Designing a minibinder against lipoprotein LppC

The binder covers a surface of LppC, a lipoprotein from Fundidesulfovibrio, made mostly of loops and a few strand residues, where exposed backbone lies beside small nonpolar patches. The binder has 63 residues, forming two helices with adjoining loops. Nothing here is measured in a laboratory: both structures and outcomes are computed.

Target sequence, possibly one domain of the protein: MKGFARAAFLAALFLFLAGAEARASALSVSSPAFKDGERMPRQSGCEGGDRSPPLQVVGVPGEAKSLAILMTEQDSPRGQQPLWIAYNLAPTYISIAENQPRTRQLKGGGMQIALGNAKPGYTGPCPPAGVTRRYLIEVFALDSLLDLPENATKQDFLLAVEGHILVRGWITGRYKK

Starting binder: MALIKLTEEEIREIYEENLRVIKQQAKANGGKVYPPRYADDPNTFEEFKADYERWFEEERRLR

Predicted structure:
């Protein structure tokens, strides 16, 4: 069984090298509306009209063919619920404006998923009253455009990006109803 | 529903906002500019517009 021992050793070494390289090229995601880890503005939540926050993205590789966004609620007992999926955004669209329209297609390029029975696009944080939850906004720089149905799931999106991620970054916001 | 291309004025607004974001990030990062996508290419408005228009045509053709 000498092959198993050598394979395990190479796999462990490969993980160290791969981890270092991936971490070093992370995409920088920020928002002019809130600092990482801090409170999201009230207008971004269900009490303020479900207005997507503005995002700024730095470090997009020259090979990128598109940007994608996944926002998830972190602290739900039902797991990480998706609230926003946008994809096929222009890789040069590094300042993403507040309050993206609730449409399948975005002007100038880009697509949004209709999660559940909602309209396509951003659904704001709406935790139980008095409860603070965290919201992770991930941005992906991809080496391809994606082909997804309007009613795709979070899992469909994650499968579509697998193997196409050049770099990714995130910002975390907090929201209390 | 067909994709709607940005007008030249809208492309210019994005270009100018991108320059502002890049300058702000450079100040925070000791004067170094980081979008690597533009590191090797001149980034004039005309080049930015041409890049967007090529990209838009590629996206349109996938639909």
């Amino acid at each position: 069984m000498k092959g198993f021992a050598r394979a395990a050793f190479l796999a462990a070494l490969f993980l160290f090298l791969a981890g270092a390289e991936a971490r070093a090229s992370a995409l920088s995601v920020s928002s002019p509306a809130f600092k990482d880890g801090e409170r999201m503005p009230r207008q971004s939540g269900c009490e303020g009209g479900d207005r997507s926050p503005p995002l700024q993205v730095v470090g997009v590789p020259g090979e990128a063919k598109s940007l994608a966004i996944l926002m998830t609620e972190q602290d739900s007992p039902r797991g990480q619920q998706p609230l926003w999926i946008a994809y096929n955004l222009a890789p040069t669209y590094i300042s993403i404006a507040e309050n993206q329209p609730r449409t399948r297609q975005l002007k100038g390029g880009g697509m949004q998923i209709a999660l559940g029975n909602a309209k396509p696009g951003y659904t704001g944080p709406c935790p139980p009253a008095g409860v603070t939850r965290r919201y992770l906004i991930e941005v992906f720089a991809l080496d391809s455009l994606l082909d997804l149905p309007e009613n795709a799931t979070k899992q469909d999106f994650l499968l579509a990006v697998e193997g196409h991620i050049l770099v990714r970054g995130w910002i975390t916001g907090r929201y209390k109803k | 529903m067909a994709l709607i291309k940005l007008t030249e004025e809208e492309i210019r607004e994005i270009y100018e906002e991108n320059l502002r974001v890049i300058k702000q990030q450079a100040k925070a990062n000791g004067g170094k500019v980081y979008p690597p996508r533009y590191a090797d290419d001149p980034n004039t408005f005309e080049e930015f517009k041409a890049d967007y228009e090529r990209w838009f045509e590629e996206e349109r053709r996938l639909r």

Each variant is made from the best design so far and compared with it. All substitutions are in the binder, and residues belong to the binder unless assigned to the target.

1. What does Val21Thr/Tyr34Phe do to the starting design? Prediction: A large loss, with no reliable placement of the binder. In the starting design, Val21 in the first helix rests against target Gln56 and Ile94, while Tyr34 in the central loop shares a backbone hydrogen bond with target Gly59. Phenylalanine could keep that bond, so a polar threonine near target Ile94 is a plausible but unproven cause.

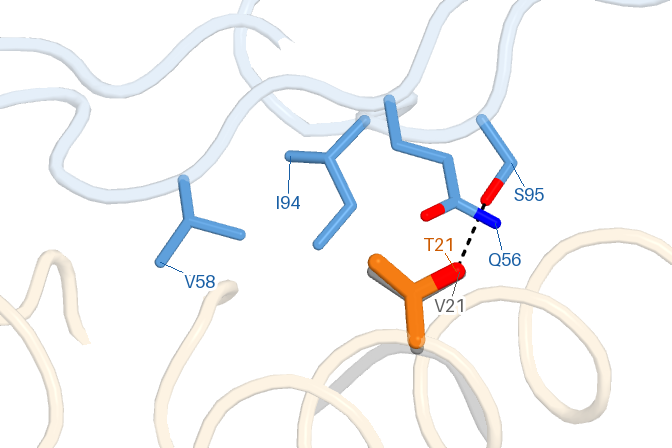
Val21Thr near target Gln56, Val58, Ile94 and Ser95, with the old side chain gray, the new one orange and target residues blue. The close-ups each come from a single predicted structure, whose polar contacts are dashed; the discussion ignores those that don't recur across predictions.

2. How does Gln25Phe/Pro35Ser/Arg63Gln fare? Prediction: The modelled interaction gets stronger, and all three substitutions carry forward. Phe25 in the first helix keeps glutamine's contact with target Val58 and adds target Ser28. Ser35 loses proline's faint contacts, and the terminal Gln63 only grazes target Met111, where arginine packed. An aromatic ring covering more strand surface may explain the gain, although its effect is not isolated.

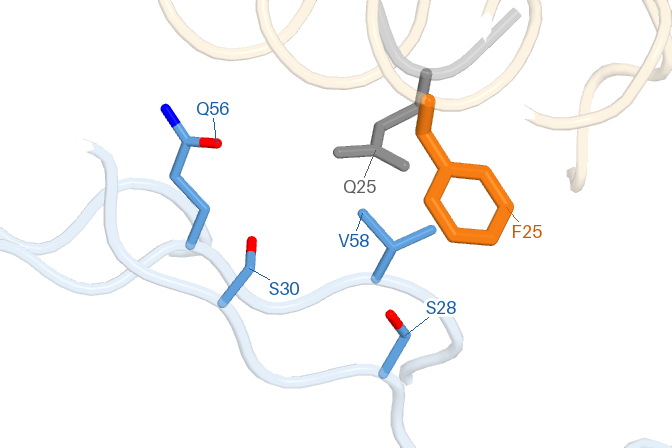
Gln25Phe beside target Ser28, Ser30, Gln56 and Val58.

3. What follows from Tyr52Lys/Glu58Asp/Leu62Phe, all in the second helix? Prediction: A loss. Tyr52 lies against target Gly108 and hydrogen-bonds to its backbone, and lysine does neither. Asp58 stays marginal, while Phe62 extends from target Leu145 to Leu146 and Asp147. That wider contact apparently cannot offset the other changes.

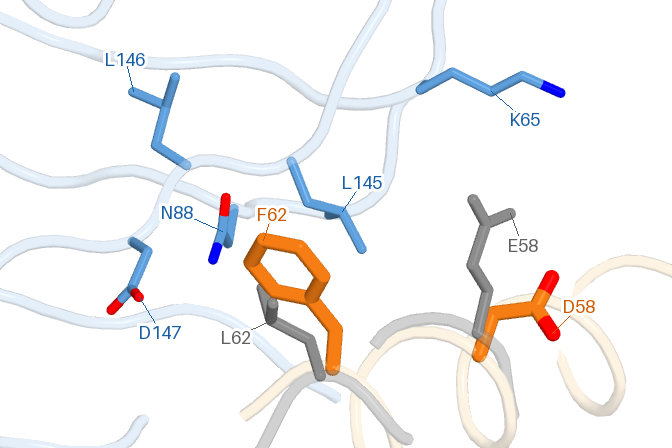
Leu62Phe and Glu58Asp with target Lys65, Leu145, Leu146 and Asp147.

4. Does Ala2Val/Glu10Arg/Tyr34Met help or hurt? Prediction: The modelled interaction gets much weaker. Reversing the charge of Glu10 in the first helix removes its salt bridge to target Lys107, and Ile4 also loses its hold on target Lys107 and Gly108. Val2 remains peripheral, and Met34 has no consistent contact. Charge repulsion may be dislodging the binder's N-terminal segment.

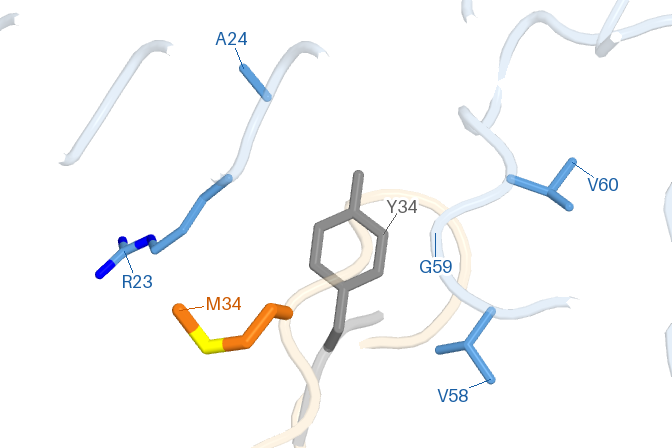
Tyr34Met near target Val58, Gly59 and Val60.

5. What happens with Pro36Phe/Trp55Glu/Gln63Leu? Prediction: A large loss. Trp55 in the second helix hydrogen-bonds to the backbone of target Lys65 and nestles against target Leu89, Ala90, Pro91 and Gly109. Glutamate reaches only target Lys65 and Pro91, without the hydrogen bond. Phe36 makes only glancing contact and Leu63 meets target Met111, so the missing indole ring is the likeliest cause.

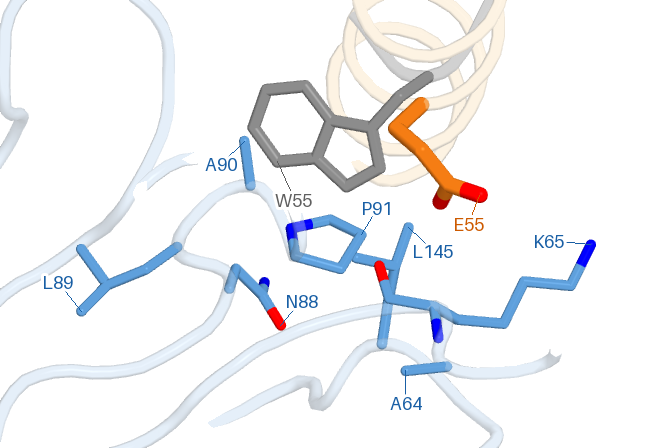
Trp55Glu among target Lys65, Leu89, Ala90 and Pro91.

6. How does Leu6Val/Tyr38Ser/Phe56Tyr compare? Prediction: The loss is large, and the binder has no dependable position. Leu6 in the N-terminal loop and Phe56 in the second helix both normally press on target Gly108, while Tyr38 brushes target Thr92. Shortening the leucine or adding a hydroxyl to the ring could spoil the close fit that glycine allows, but no new contacts are available to check this.

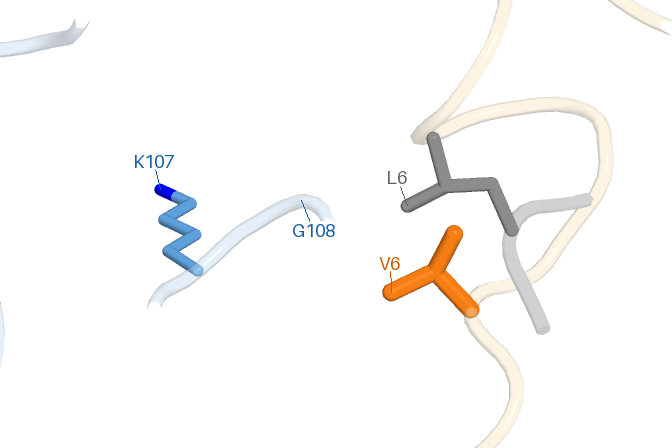
Leu6Val beside target Lys107 and Gly108.

7. What is the effect of Glu17His/Glu59Val? Prediction: A weaker modelled interaction. His17 in the first helix preserves glutamate's hydrogen bond to target Ser95. Val59 in the second helix reaches target Leu145 but gives up packing against target Asn88 and Gly109 and a hydrogen bond to the backbone of target Gly110. That trade may be unfavorable, though histidine could also contribute.

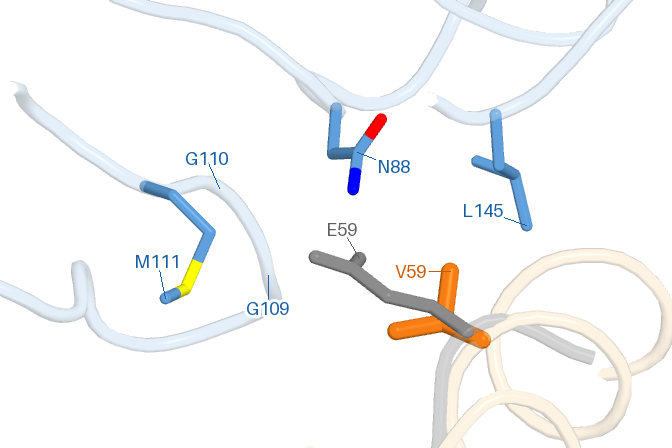
Glu59Val with target Asn88, Gly109, Gly110 and Leu145.

8. Where does Glu58Pro/Leu62Phe lead? Prediction: To a loss. Neither new residue keeps a stable contact, whereas Leu62 sat against target Leu145, and Glu59 lets go of target Gly109 and Gly110. Proline lacks the backbone NH that a helix needs, so it probably distorts the end of the second helix.

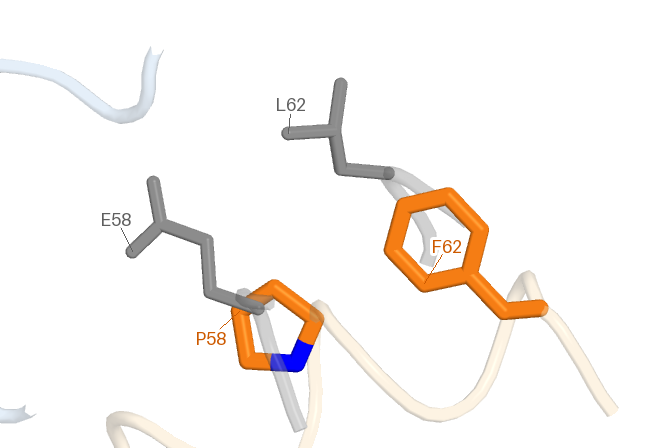
Leu62Phe and Glu58Pro, with the old binder superimposed on the new pose and no target residue near enough to draw.

9. What does Asn18Val/Trp55Ser do? Prediction: A large loss, leaving no trustworthy arrangement of the complex. Asn18 in the first helix hydrogen-bonds to the backbone of target Thr92 and touches target Ile94. Valine's side chain cannot make that bond, and serine is far too small to cover tryptophan's patch. Either change could be responsible.

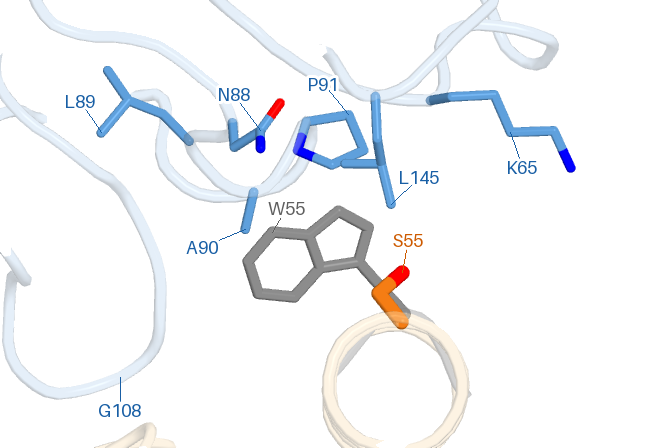
Trp55Ser, superimposed on the earlier design's pose, near target Lys65, Leu89, Ala90 and Pro91.

10. How does the design respond to Arg37Leu/Gln63Leu? Prediction: Its modelled interaction weakens. Arg37 in the central loop hydrogen-bonds to the backbone of target Gly62 and Ala64. Leucine still packs there, against target Val60, Gly62 and Thr92, but the bonds vanish. Leu63's contact with target Met111 seems not to compensate.

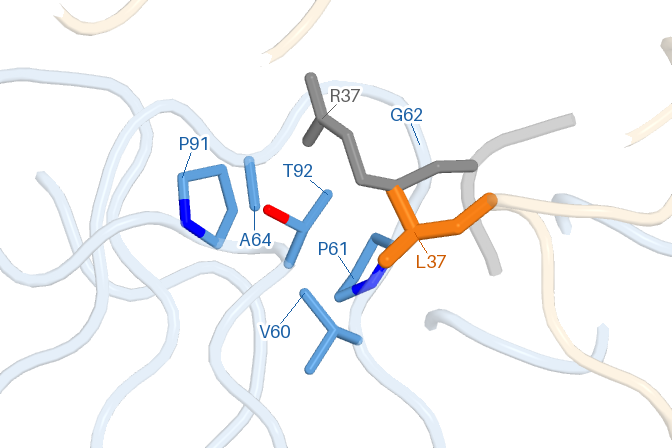
Arg37Leu among target Val60, Gly62, Ala64 and Thr92.

11. What comes of Asn18Leu/Trp55His? Prediction: A large loss, with the binder's placement uncertain. Leucine roughly matches asparagine in size but cannot reproduce its bond to the backbone of target Thr92. Histidine is aromatic but offers less surface than tryptophan for the patch around target Pro91. These partial resemblances appear insufficient, at least in combination.

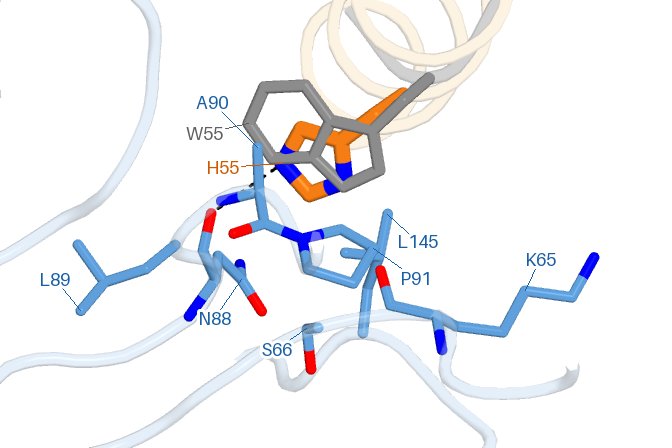
Trp55His near target Lys65, Leu89, Ala90 and Pro91.

12. How does Ile4Phe/Glu10Lys/Tyr34Trp turn out? Prediction: The modelled interaction is far weaker, and no reliable complex emerges. Lysine puts a positive charge where Glu10 paired with target Lys107, so repulsion is plausible, as with arginine earlier. Larger side chains at position 4, also beside target Lys107, and position 34, near target Val58, may add crowding.

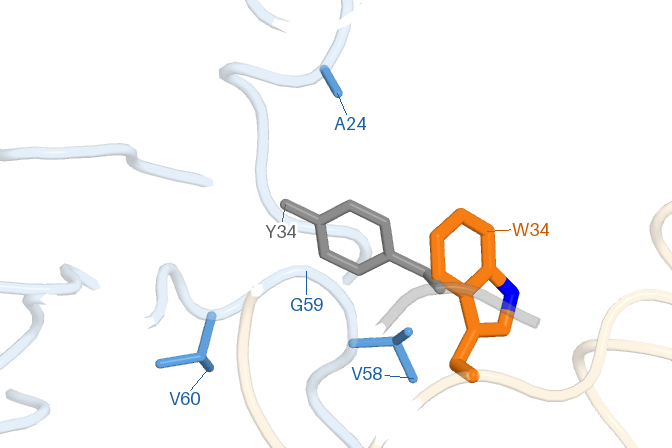
Tyr34Trp, superimposed on the earlier design's pose, near target Ala24, Val58, Gly59 and Val60.

13. Does Leu3Trp/Trp55Gln help or hurt? Prediction: A loss. Trp3 in the N-terminal loop keeps target Gln105 and adds target Met111. Of tryptophan's former partners, Gln55 retains only target Pro91, and the bond to target Lys65 is gone. This again suggests that position 55 needs a broad ring.

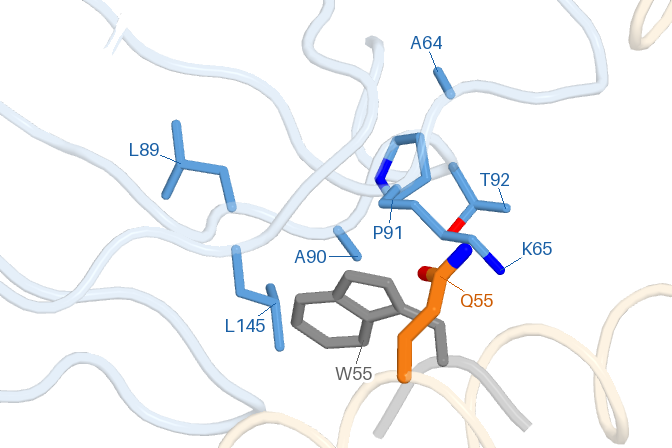
Trp55Gln with target Lys65, Leu89, Ala90 and Pro91.

14. What results from Glu17Asn/Tyr52His/Glu58Arg? Prediction: A much weaker modelled interaction. The shorter Asn17 loses the hydrogen bond to target Ser95, His52 loses the one to target Gly108, and Arg58 only skims target Leu145. Ile4 also leaves target Lys107 and Gly108. New contacts form elsewhere, including Ile14 against target Tyr93, but apparently do not make up the difference.

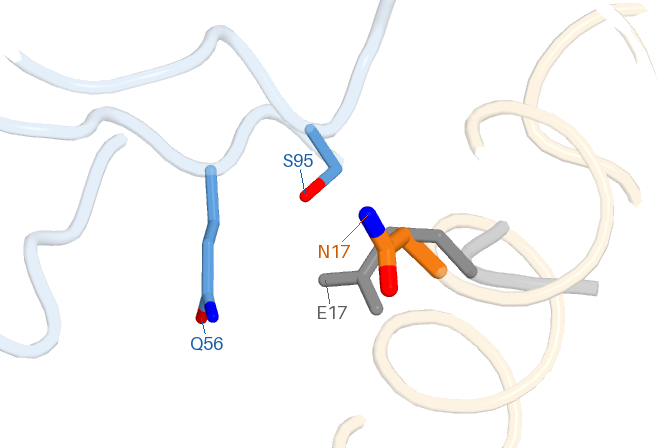
Glu17Asn beside target Gln56 and Ser95.

15. What happens with Ile4Val/Glu59Leu? Prediction: A gain, and both substitutions carry forward. Val4 preserves the packing against target Lys107 and the backbone bond with target Gly108. Leu59 gives up glutamate's contacts with target Gly109 and Gly110 but spans target Asn88 and Leu145, and Gln63 gains a hydrogen bond to target Gln105. Leucine's reach may suit this site better than that of valine, which met only target Leu145, though the accompanying substitutions differ.

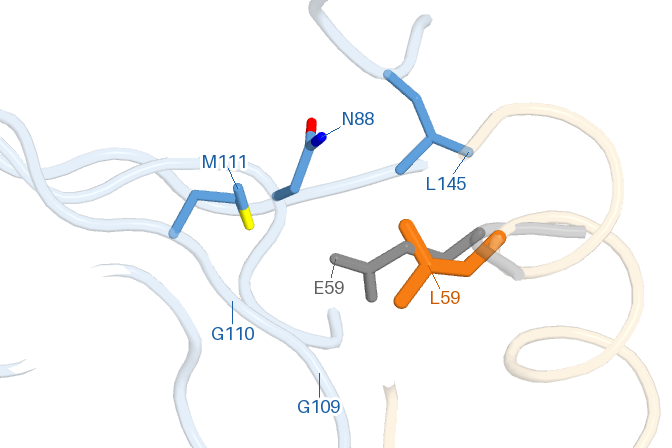
Glu59Leu with target Asn88, Gly109, Gly110 and Leu145.

16. How does Val21Ser/Glu58Asp fare? Prediction: The modelled interaction gets weaker. Ser21 exchanges valine's packing against target Gln56 for hydrogen bonds to target Gln56 and Ser95. In the best design so far, Glu58 forms a salt bridge with target Lys65, which the shorter aspartate loses. The new hydrogen bonds seem worth less than the packing and charge pairing together.

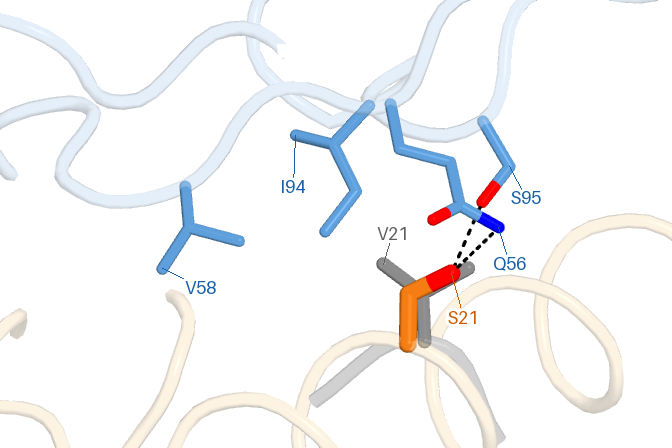
Val21Ser near target Gln56, Val58, Ile94 and Ser95.

The best design overall is variant 15, which carries Ile4Val/Gln25Phe/Pro35Ser/Glu59Leu/Arg63Gln. It shows a large predicted gain over the start, and its interface is modelled with confidence.

Final binder: MALVKLTEEEIREIYEENLRVIKQFAKANGGKVYSPRYADDPNTFEEFKADYERWFEELRRLQ

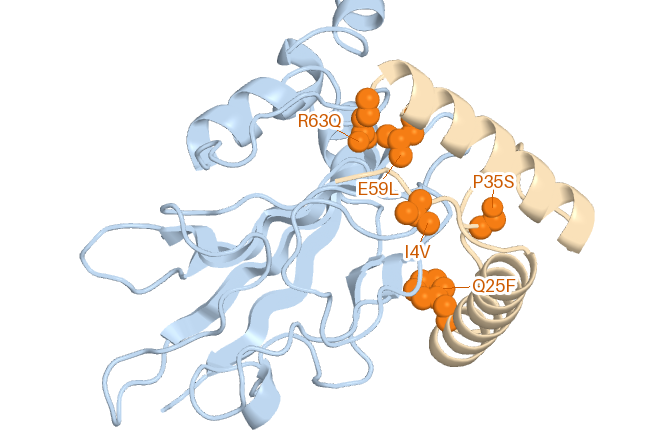
The final complex, with the target pale blue, the binder pale orange and side chains that differ from the start as orange spheres.

What does this target want from a binder? Since every variant combines substitutions, preferences at single positions are inferences. The predictions favor side chains that both pack against the target's loops and hydrogen-bond to its backbone: Trp55 at target Lys65 and Pro91, Tyr52 at target Gly108, Asn18 at target Thr92 and Arg37 at target Gly62. They also favor Glu10 and Glu58 opposite target Lys107 and Lys65, and a residue at 17 long enough to bond with target Ser95.

Around these, the predictions favor nonpolar packing: valine at 4 and leucine at 6 by target Lys107, valine at 21 and phenylalanine at 25 over the target's strands, and leucines at 59 and 62 on target Leu145. They disfavor a positive charge at 10, smaller replacements at 52 or 55, nonpolar residues at 18 or 37, small polar residues at 21, and proline within the second helix.